# Side-chain substitutions in a minibinder against a bacterial MGMT family protein

A single glutamate on a target helix stands out at this site, with hydrophobic, polar and basic side chains of the binder gathered around it. The target is a bacterial MGMT family protein, and the binder is a helical minibinder of 94 residues. All structures and binding effects here are predicted by computation, and none is measured in a laboratory.

Target sequence: MSEKIAKKRPSKIAERGLSAKRGSPPESDSLYKRIYATVKKIPRGKVASYGQVARVAGLERHARMVGYALHALNEEDVERVPWQRVINAQGYISIRSNPMAAKIQRKLLEHEGIEFDHRDKVDFKKFGWKK

Starting binder: ESMARLVKMARSLKSMVKAAIEIAMDYAKKFPKYAADFKAYAKEMRKLHSQLEKLLDEKDDISKDEFESKHTDLRKKSHNEFRIEFEKFKEASQ

Computed backbone of the complex, before any changes:
Amino acid sequence: MSEKIAKKRPSKIAERGLSAKRGSPPESDSLYKRIYATVKKIPRGKVASYGQVARVAGLERHARMVGYALHALNEEDVERVPWQRVINAQGYISIRSNPMAAKIQRKLLEHEGIEFDHRDKVDFKKFGWKK
Amino acid sequence: ESMARLVKMARSLKSMVKAAIEIAMDYAKKFPKYAADFKAYAKEMRKLHSQLEKLLDEKDDISKDEFESKHTDLRKKSHNEFRIEFEKFKEASQ
Repeated sequence: MSEKIAKKRPSKIAERGLSAKRGSPPESDSLYKRIYATVKKIPRGKVASYGQVARVAGLERHARMVGYALHALNEEDVERVPWQRVINAQGYISIRSNPMAAKIQRKLLEHEGIEFDHRDKVDFKKFGWKK
Repeated sequence: ESMARLVKMARSLKSMVKAAIEIAMDYAKKFPKYAADFKAYAKEMRKLHSQLEKLLDEKDDISKDEFESKHTDLRKKSHNEFRIEFEKFKEASQ
């Protein structure tokens, strides 16, 4: 999923236009900033789903954008945005290409008092963000 | 960045370093063939954790610029160690 952003290689003319001056248009930066602001509102000891973050951010039709935005956090921004508090709607940590990040996420959530049951699932009734 | 924000960010980094230590020790137990590697990694991360604790203890005794400089150095070192642990995790999991 994240690689689709990097693989947007339009025609040779569009590549020249993108590479020269407008390779980083502010629209995607603005959407990511809205997502990060929303994630920062999730209290310590609570979790939200990707869809819930999208809805609260006013991006309900763009739930996948939340995953892209969190993947885009750099080494400094992971200290600013509590990315660990976002899990899938089924109560699981999303396991994608980096299983180490999933283990770090679990440990960070456990440090916040989040409990995982015997199936490695978080109970949204107990730990879900009430937004 | 305010000093209060810098302190909060450094605490977040310290939490991630702590998580990485715990994972390394879990893997040392799970994969005896790699235990020495994971224990050596955890030892390096404990040094970084102690340096972050010292930095946070100093927050009222040093300037914002000095705090930020030390914090940035520790961030770089920590993420370099996270990448090393990831490589060992991949090797042990094969």

That glutamate is target E79, part of an acidic patch with E75 and E76. A second target stretch, from N98 to H111, mixes hydrophobic side chains with lysines. Binder helices 1 and 3 face both regions. Each mutant makes one substitution in the best design so far and is compared with it.

## R75->K

Binder R75, on helix 3, lies against target E75 and E76 and forms a salt bridge with E79. With lysine here, predicted binding is greatly weakened.

K75 keeps the salt bridge but now rests on target E79 alone. The binder shifts, and its M9 loses target E76. Charge is probably only part of the job, since arginine's broad guanidinium group can span more of an acidic patch.

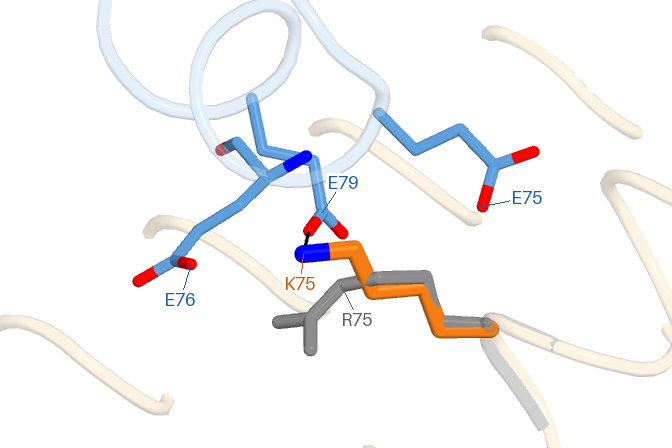
R75->K, with the old side chain in gray, the new one in orange, and target E75, E76 and E79 in blue. Dashes in these pictures mark polar contacts in a single prediction; the text goes by what most predictions agree on, which may be fewer bonds.

## H79->R

Binder H79, one turn further along helix 3, rests against target E75. In this binder, H79->R sharply reduces predicted binding.

The arginine keeps that contact and adds a salt bridge to target E75, while the binder changes position. Accommodating the longer side chain may cost more than the new charge pair returns.

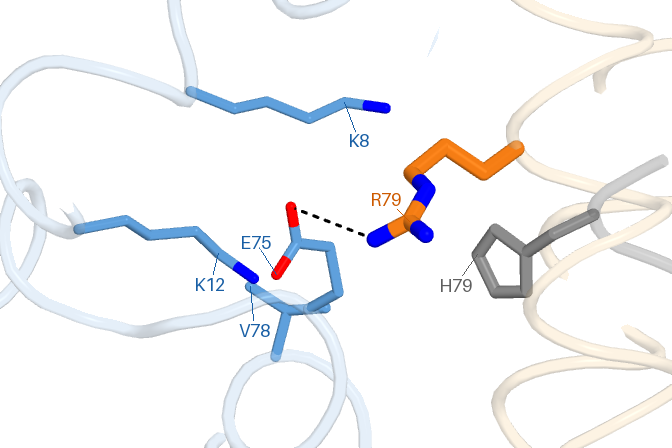
H79->R beside target K8, K12, E75 and V78.

## H79->Y

The same histidine, in contact with target E75, now becomes tyrosine. In its presence, modelled binding appears diminished, though less than with arginine.

Tyrosine still meets target E75, but the binder moves: its Y27 gains target M100, while its L13 and M16 lose target E79 and V78, respectively. The larger ring may disturb the seating of helix 1.

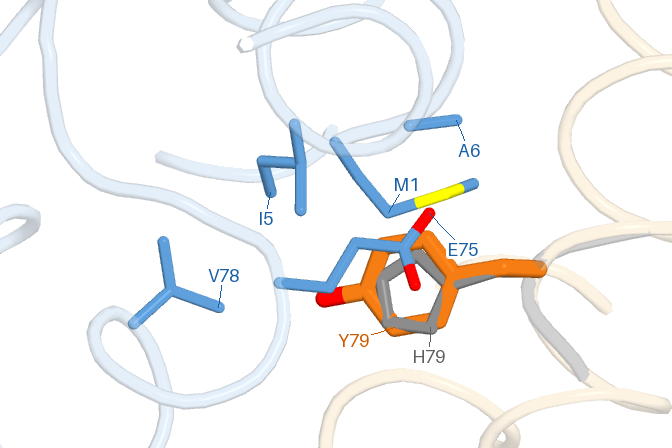
H79->Y with target residues including E75 and V78.

## E22->M

Binder E22, on helix 1, lies along target K107 and hydrogen-bonds to H111. The methionine mutant shows a large loss in predicted affinity.

No reliable bound arrangement emerges. Methionine offers similar length without the carboxylate, which suggests that the hydrogen bond, or a negative charge near target K107, matters here.

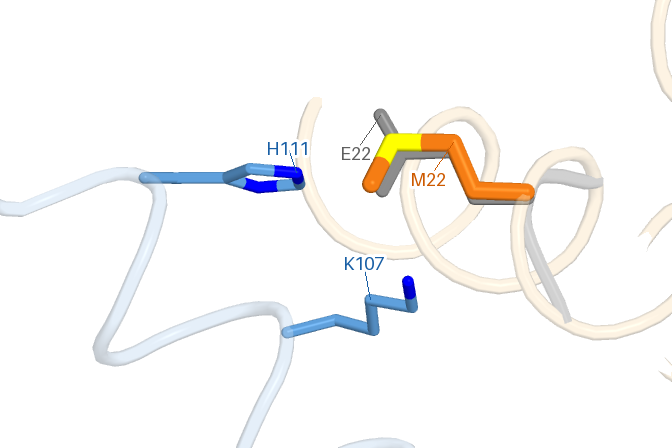
E22->M near target K107 and H111.

## R83->H

Binder R83, on helix 3, has no consistent contact with the target. With histidine in its place, the modelled complex seems far more loosely bound.

H83 touches target K8, and the binder sits differently. These contacts do not explain so large a loss.

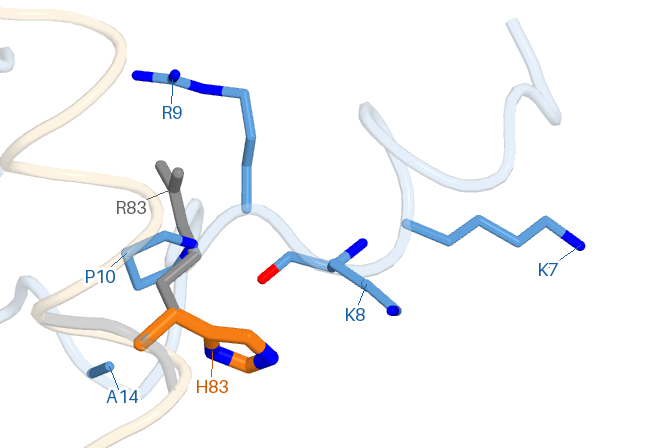
R83->H with target K7, K8, R9, P10 and A14.

## M16->Q

Binder M16, on helix 1, contacts target V78 and L108, linking the two regions of the site. Glutamine leaves computed binding much weaker than in the best design so far.

The mutant cannot be placed on the target with confidence. Glutamine is close to methionine in size, so the likely problem is polarity: valine and leucine side chains offer an amide no hydrogen bonds to replace those it makes with water.

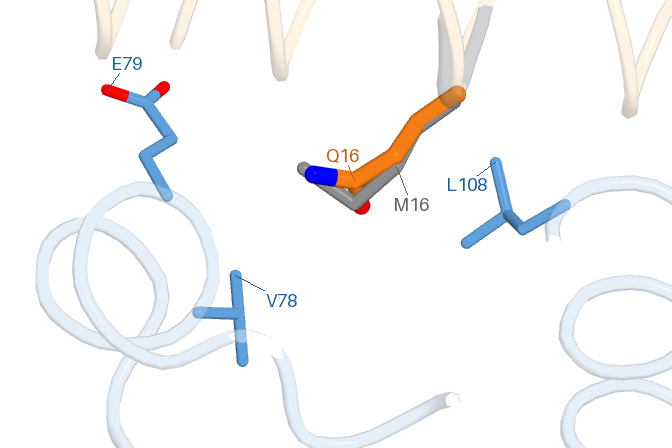
M16->Q beside target V78, E79 and L108.

## L13->N

Binder L13, on helix 1, sits against target E79. Substituting asparagine is predicted to reduce binding severely.

The bound geometry becomes uncertain. Even a glutamate has a nonpolar stem, which leucine may cover better than the shorter, polar asparagine. Asparagine is also a poorer helix former.

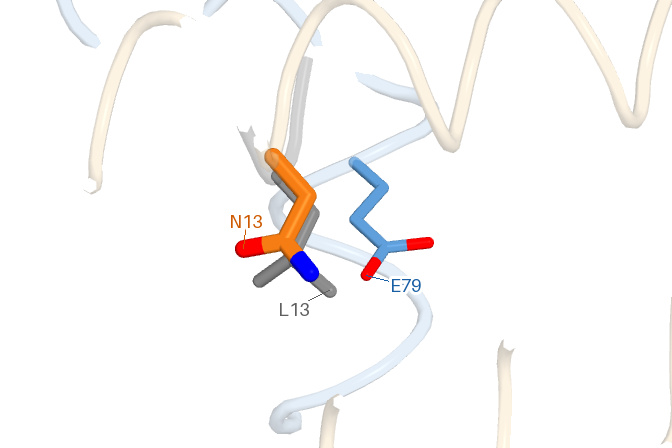
L13->N next to target E79.

## F86->N

Binder F86, on helix 3, leans on target N98 and M100. In the presence of asparagine, predicted binding appears enhanced, and F86->N is carried forward.

N86 keeps target M100 and gives up N98 as the binder shifts. A smaller side chain may let helix 3 settle more comfortably, although the contacts alone do not establish the cause.

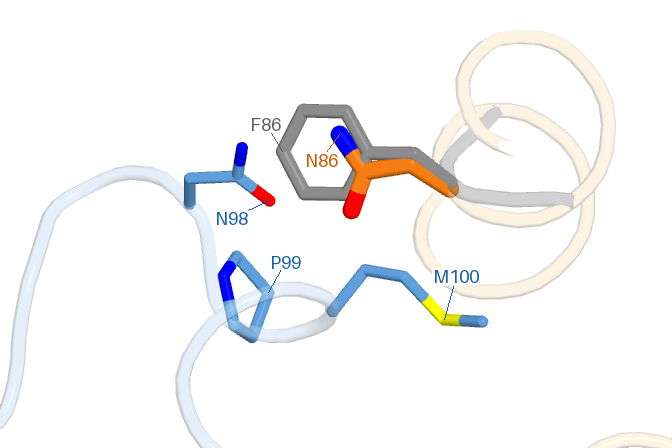
F86->N with target N98, P99 and M100.

## A10->K

Binder A10, on helix 1, only grazes target E79. For the lysine mutant, the computed result is a large loss in affinity.

There is no dependable model of this complex. A lysine near a glutamate looks attractive, but this position may have room only for a small side chain.

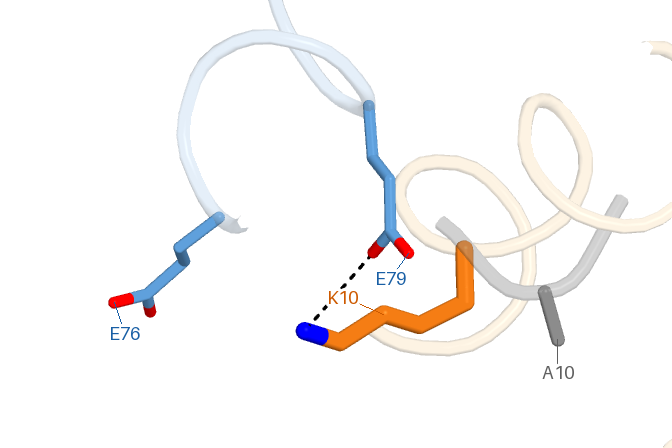
A10->K near target E76 and E79.

## I23->K

Binder I23, on helix 1, nestles among target M100, K103, I104 and K107. With I23->K, the complex is predicted to be much more loosely bound.

The binder finds no well-defined position. Isoleucine probably suits a surface made of hydrophobic side chains and lysine stems, whereas lysine brings a positive charge close to target K103 and K107.

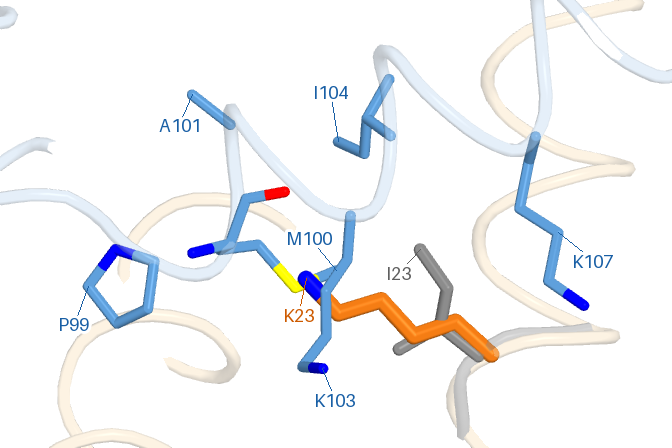
I23->K among target M100, K103, I104 and K107.

## A19->D

Binder A19, one turn earlier on helix 1, touches target K107. With aspartate, expected binding is greatly weakened relative to the best design so far.

The prediction yields no trustworthy complex. Aspartate could in principle pair with the lysine, but in a close-fitting spot its extra bulk and the cost of shedding water probably dominate.

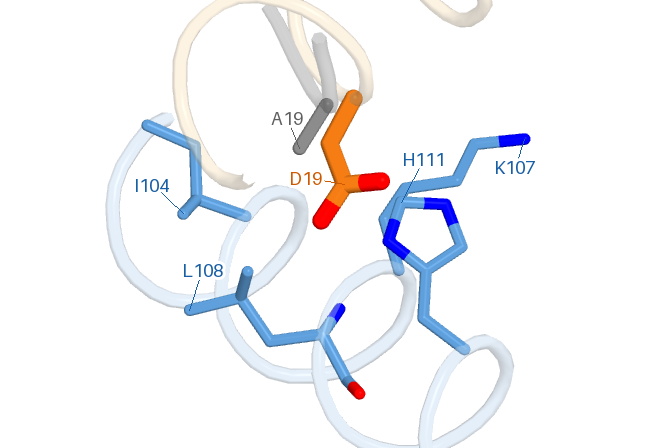
A19->D beside target I104, K107, L108 and H111.

## L13->K

Binder L13, which covers target E79, now becomes lysine. This substitution strongly reduces modelled binding.

As with asparagine, no clear binding mode remains. Both results suggest that this position needs a hydrophobic side chain, for which a complementary charge is no substitute.

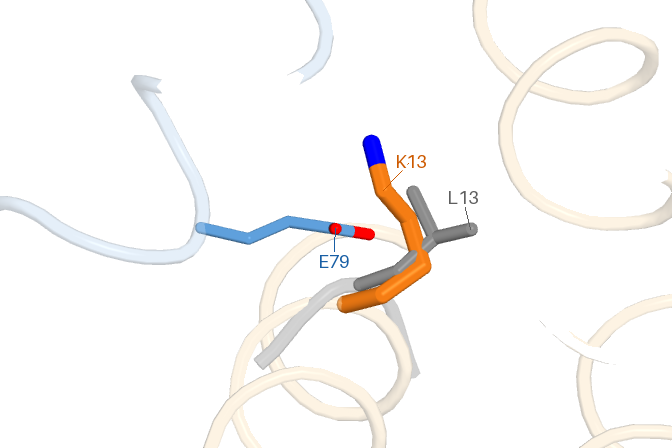
L13->K next to target E79.

## H79->S

Binder H79, resting on target E75, is shortened to serine. In its presence, computed binding appears greatly diminished.

S79 hydrogen-bonds to target E75, and binder R75 switches its salt bridge from target E79 to E75. Since arginine, tyrosine and serine all fare worse, histidine may have the size and shape to fill this space without disturbing its neighbours.

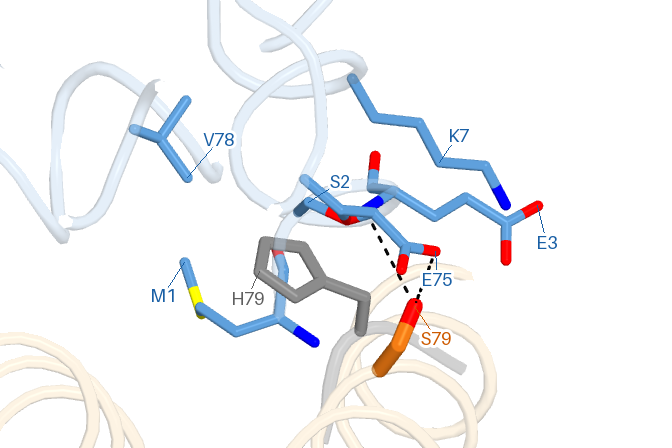
H79->S with target residues including E75 and V78.

## I23->E

Glutamate replaces binder I23 amid target M100, K103, I104 and K107. This mutant shows a steep loss in predicted affinity.

Its placement on the target is unresolved. Both signs of charge are now disfavoured here, which points to hydrophobic packing as the main contribution of isoleucine.

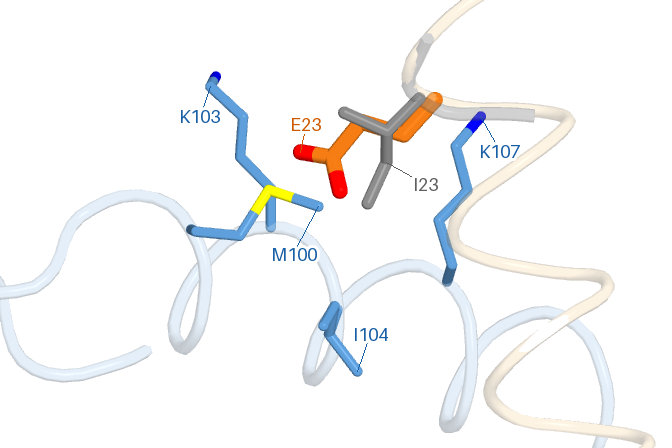
I23->E among target M100, K103, I104 and K107.

## H71->L

Binder H71, on helix 3, hydrogen-bonds to target E79. With leucine, the modelled complex seems far more loosely held.

L71 makes no lasting target contact, although binder R75 gains packing against target E79. Leucine's side chain cannot hydrogen-bond, so the loss probably reflects a carboxylate deprived of a polar partner.

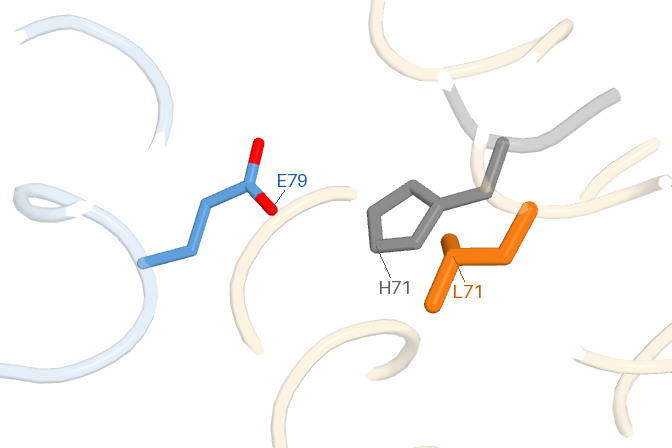
H71->L near target E79.

## S15->N

Binder S15, on helix 1, lightly brushes target L108 and H111. With asparagine, predicted binding is improved, and S15->N joins F86->N in the best design so far.

N15 has only a marginal contact with target L108, and binder F89 loses target K103. The contacts do not account for the gain.

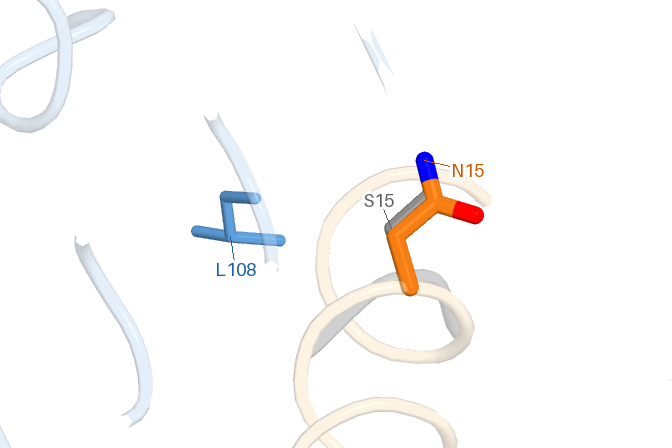
S15->N beside target L108.

## F82->Y

Binder F82, on helix 3, just reaches target M100. In this binder, tyrosine reduces predicted binding.

Y82 hydrogen-bonds to target N98 and presses against M100 and I104. Elsewhere, binder K18, E22 and E85 lose their packing with target H111, K107 and M100, respectively. The local gains from the added hydroxyl seem to come at the expense of the wider interface.

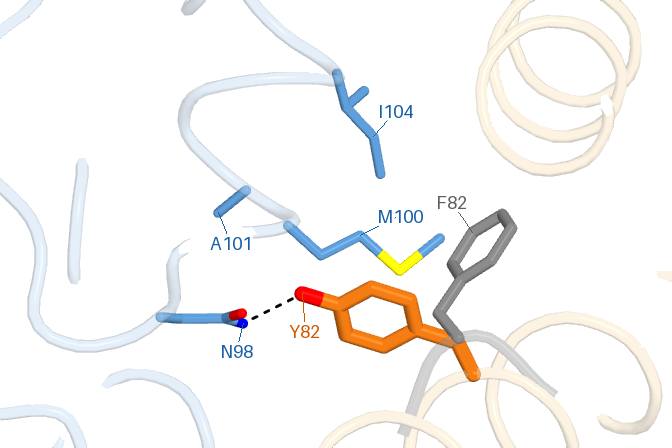
F82->Y with target N98, M100, A101 and I104.

## F89->I

Binder F89, late in helix 3, at this stage contacts target P99. In the presence of isoleucine, modelled binding appears enhanced, and F89->I is kept.

I89 meets both target P99 and M100, and a shift brings binder N86 and K90 onto target P99 as well. The compact, branched side chain probably lets this end of the helix fit more closely than the aromatic ring does.

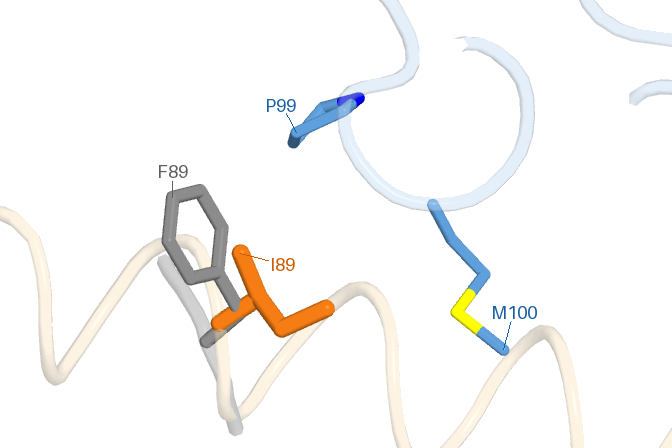
F89->I beside target P99 and M100.

## R83->T

In the best design so far, binder R83 skims target A14, E15, R16 and E75. The threonine mutant shows essentially no change in computed affinity and is not carried forward.

T83 contacts target K12 as the binder shifts. Arginine thus seems dispensable here. The earlier loss with histidine may reflect that particular side chain or the different binder background.

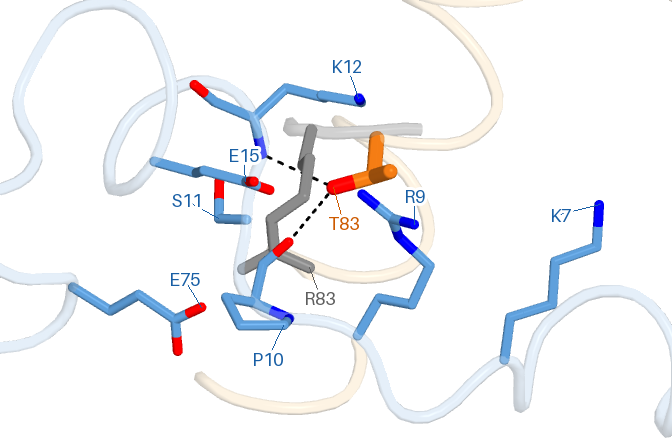
R83->T with target residues including K12, E15 and E75.

## The resulting design

The best design overall carries S15->N, F86->N and F89->I. It is predicted to bind far better than the start, with a confidently modelled interface in which binder N86 also hydrogen-bonds to the backbone of target M100.

Final binder: ESMARLVKMARSLKNMVKAAIEIAMDYAKKFPKYAADFKAYAKEMRKLHSQLEKLLDEKDDISKDEFESKHTDLRKKSHNEFRIENEKIKEASQ

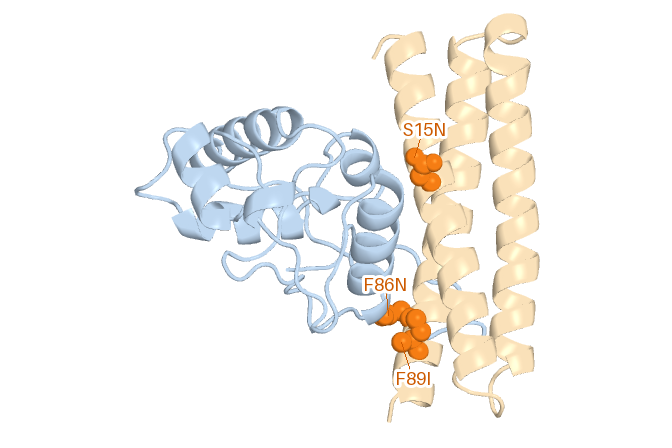
The final complex, with the target in pale blue, the binder in pale orange, and the side chains that differ from the start as orange spheres.

## What this target wants from a binder

On binder helix 1, the predictions favour a hydrophobic face: L13 against target E79, M16 against target V78 and L108, and I23 against target M100, I104 and the neighbouring lysines. Small side chains seem to suit binder positions 10 and 19, and glutamate at 22 suits target K107 and H111. Asparagine is preferred to serine at binder position 15, for reasons that remain unclear.

On helix 3, they favour specific polar partners for the acidic patch: binder H71 and R75 for target E79, and binder H79 for target E75. Near target P99 and M100, asparagine at binder position 86 and isoleucine at 89 are preferred to phenylalanine.

The predictions argue against putting polar or charged side chains into the hydrophobic face, even when an opposite charge lies nearby. They also caution against judging a substitution by one new salt bridge or hydrogen bond, since at binder positions 79 and 82 such additions accompany weaker predicted binding.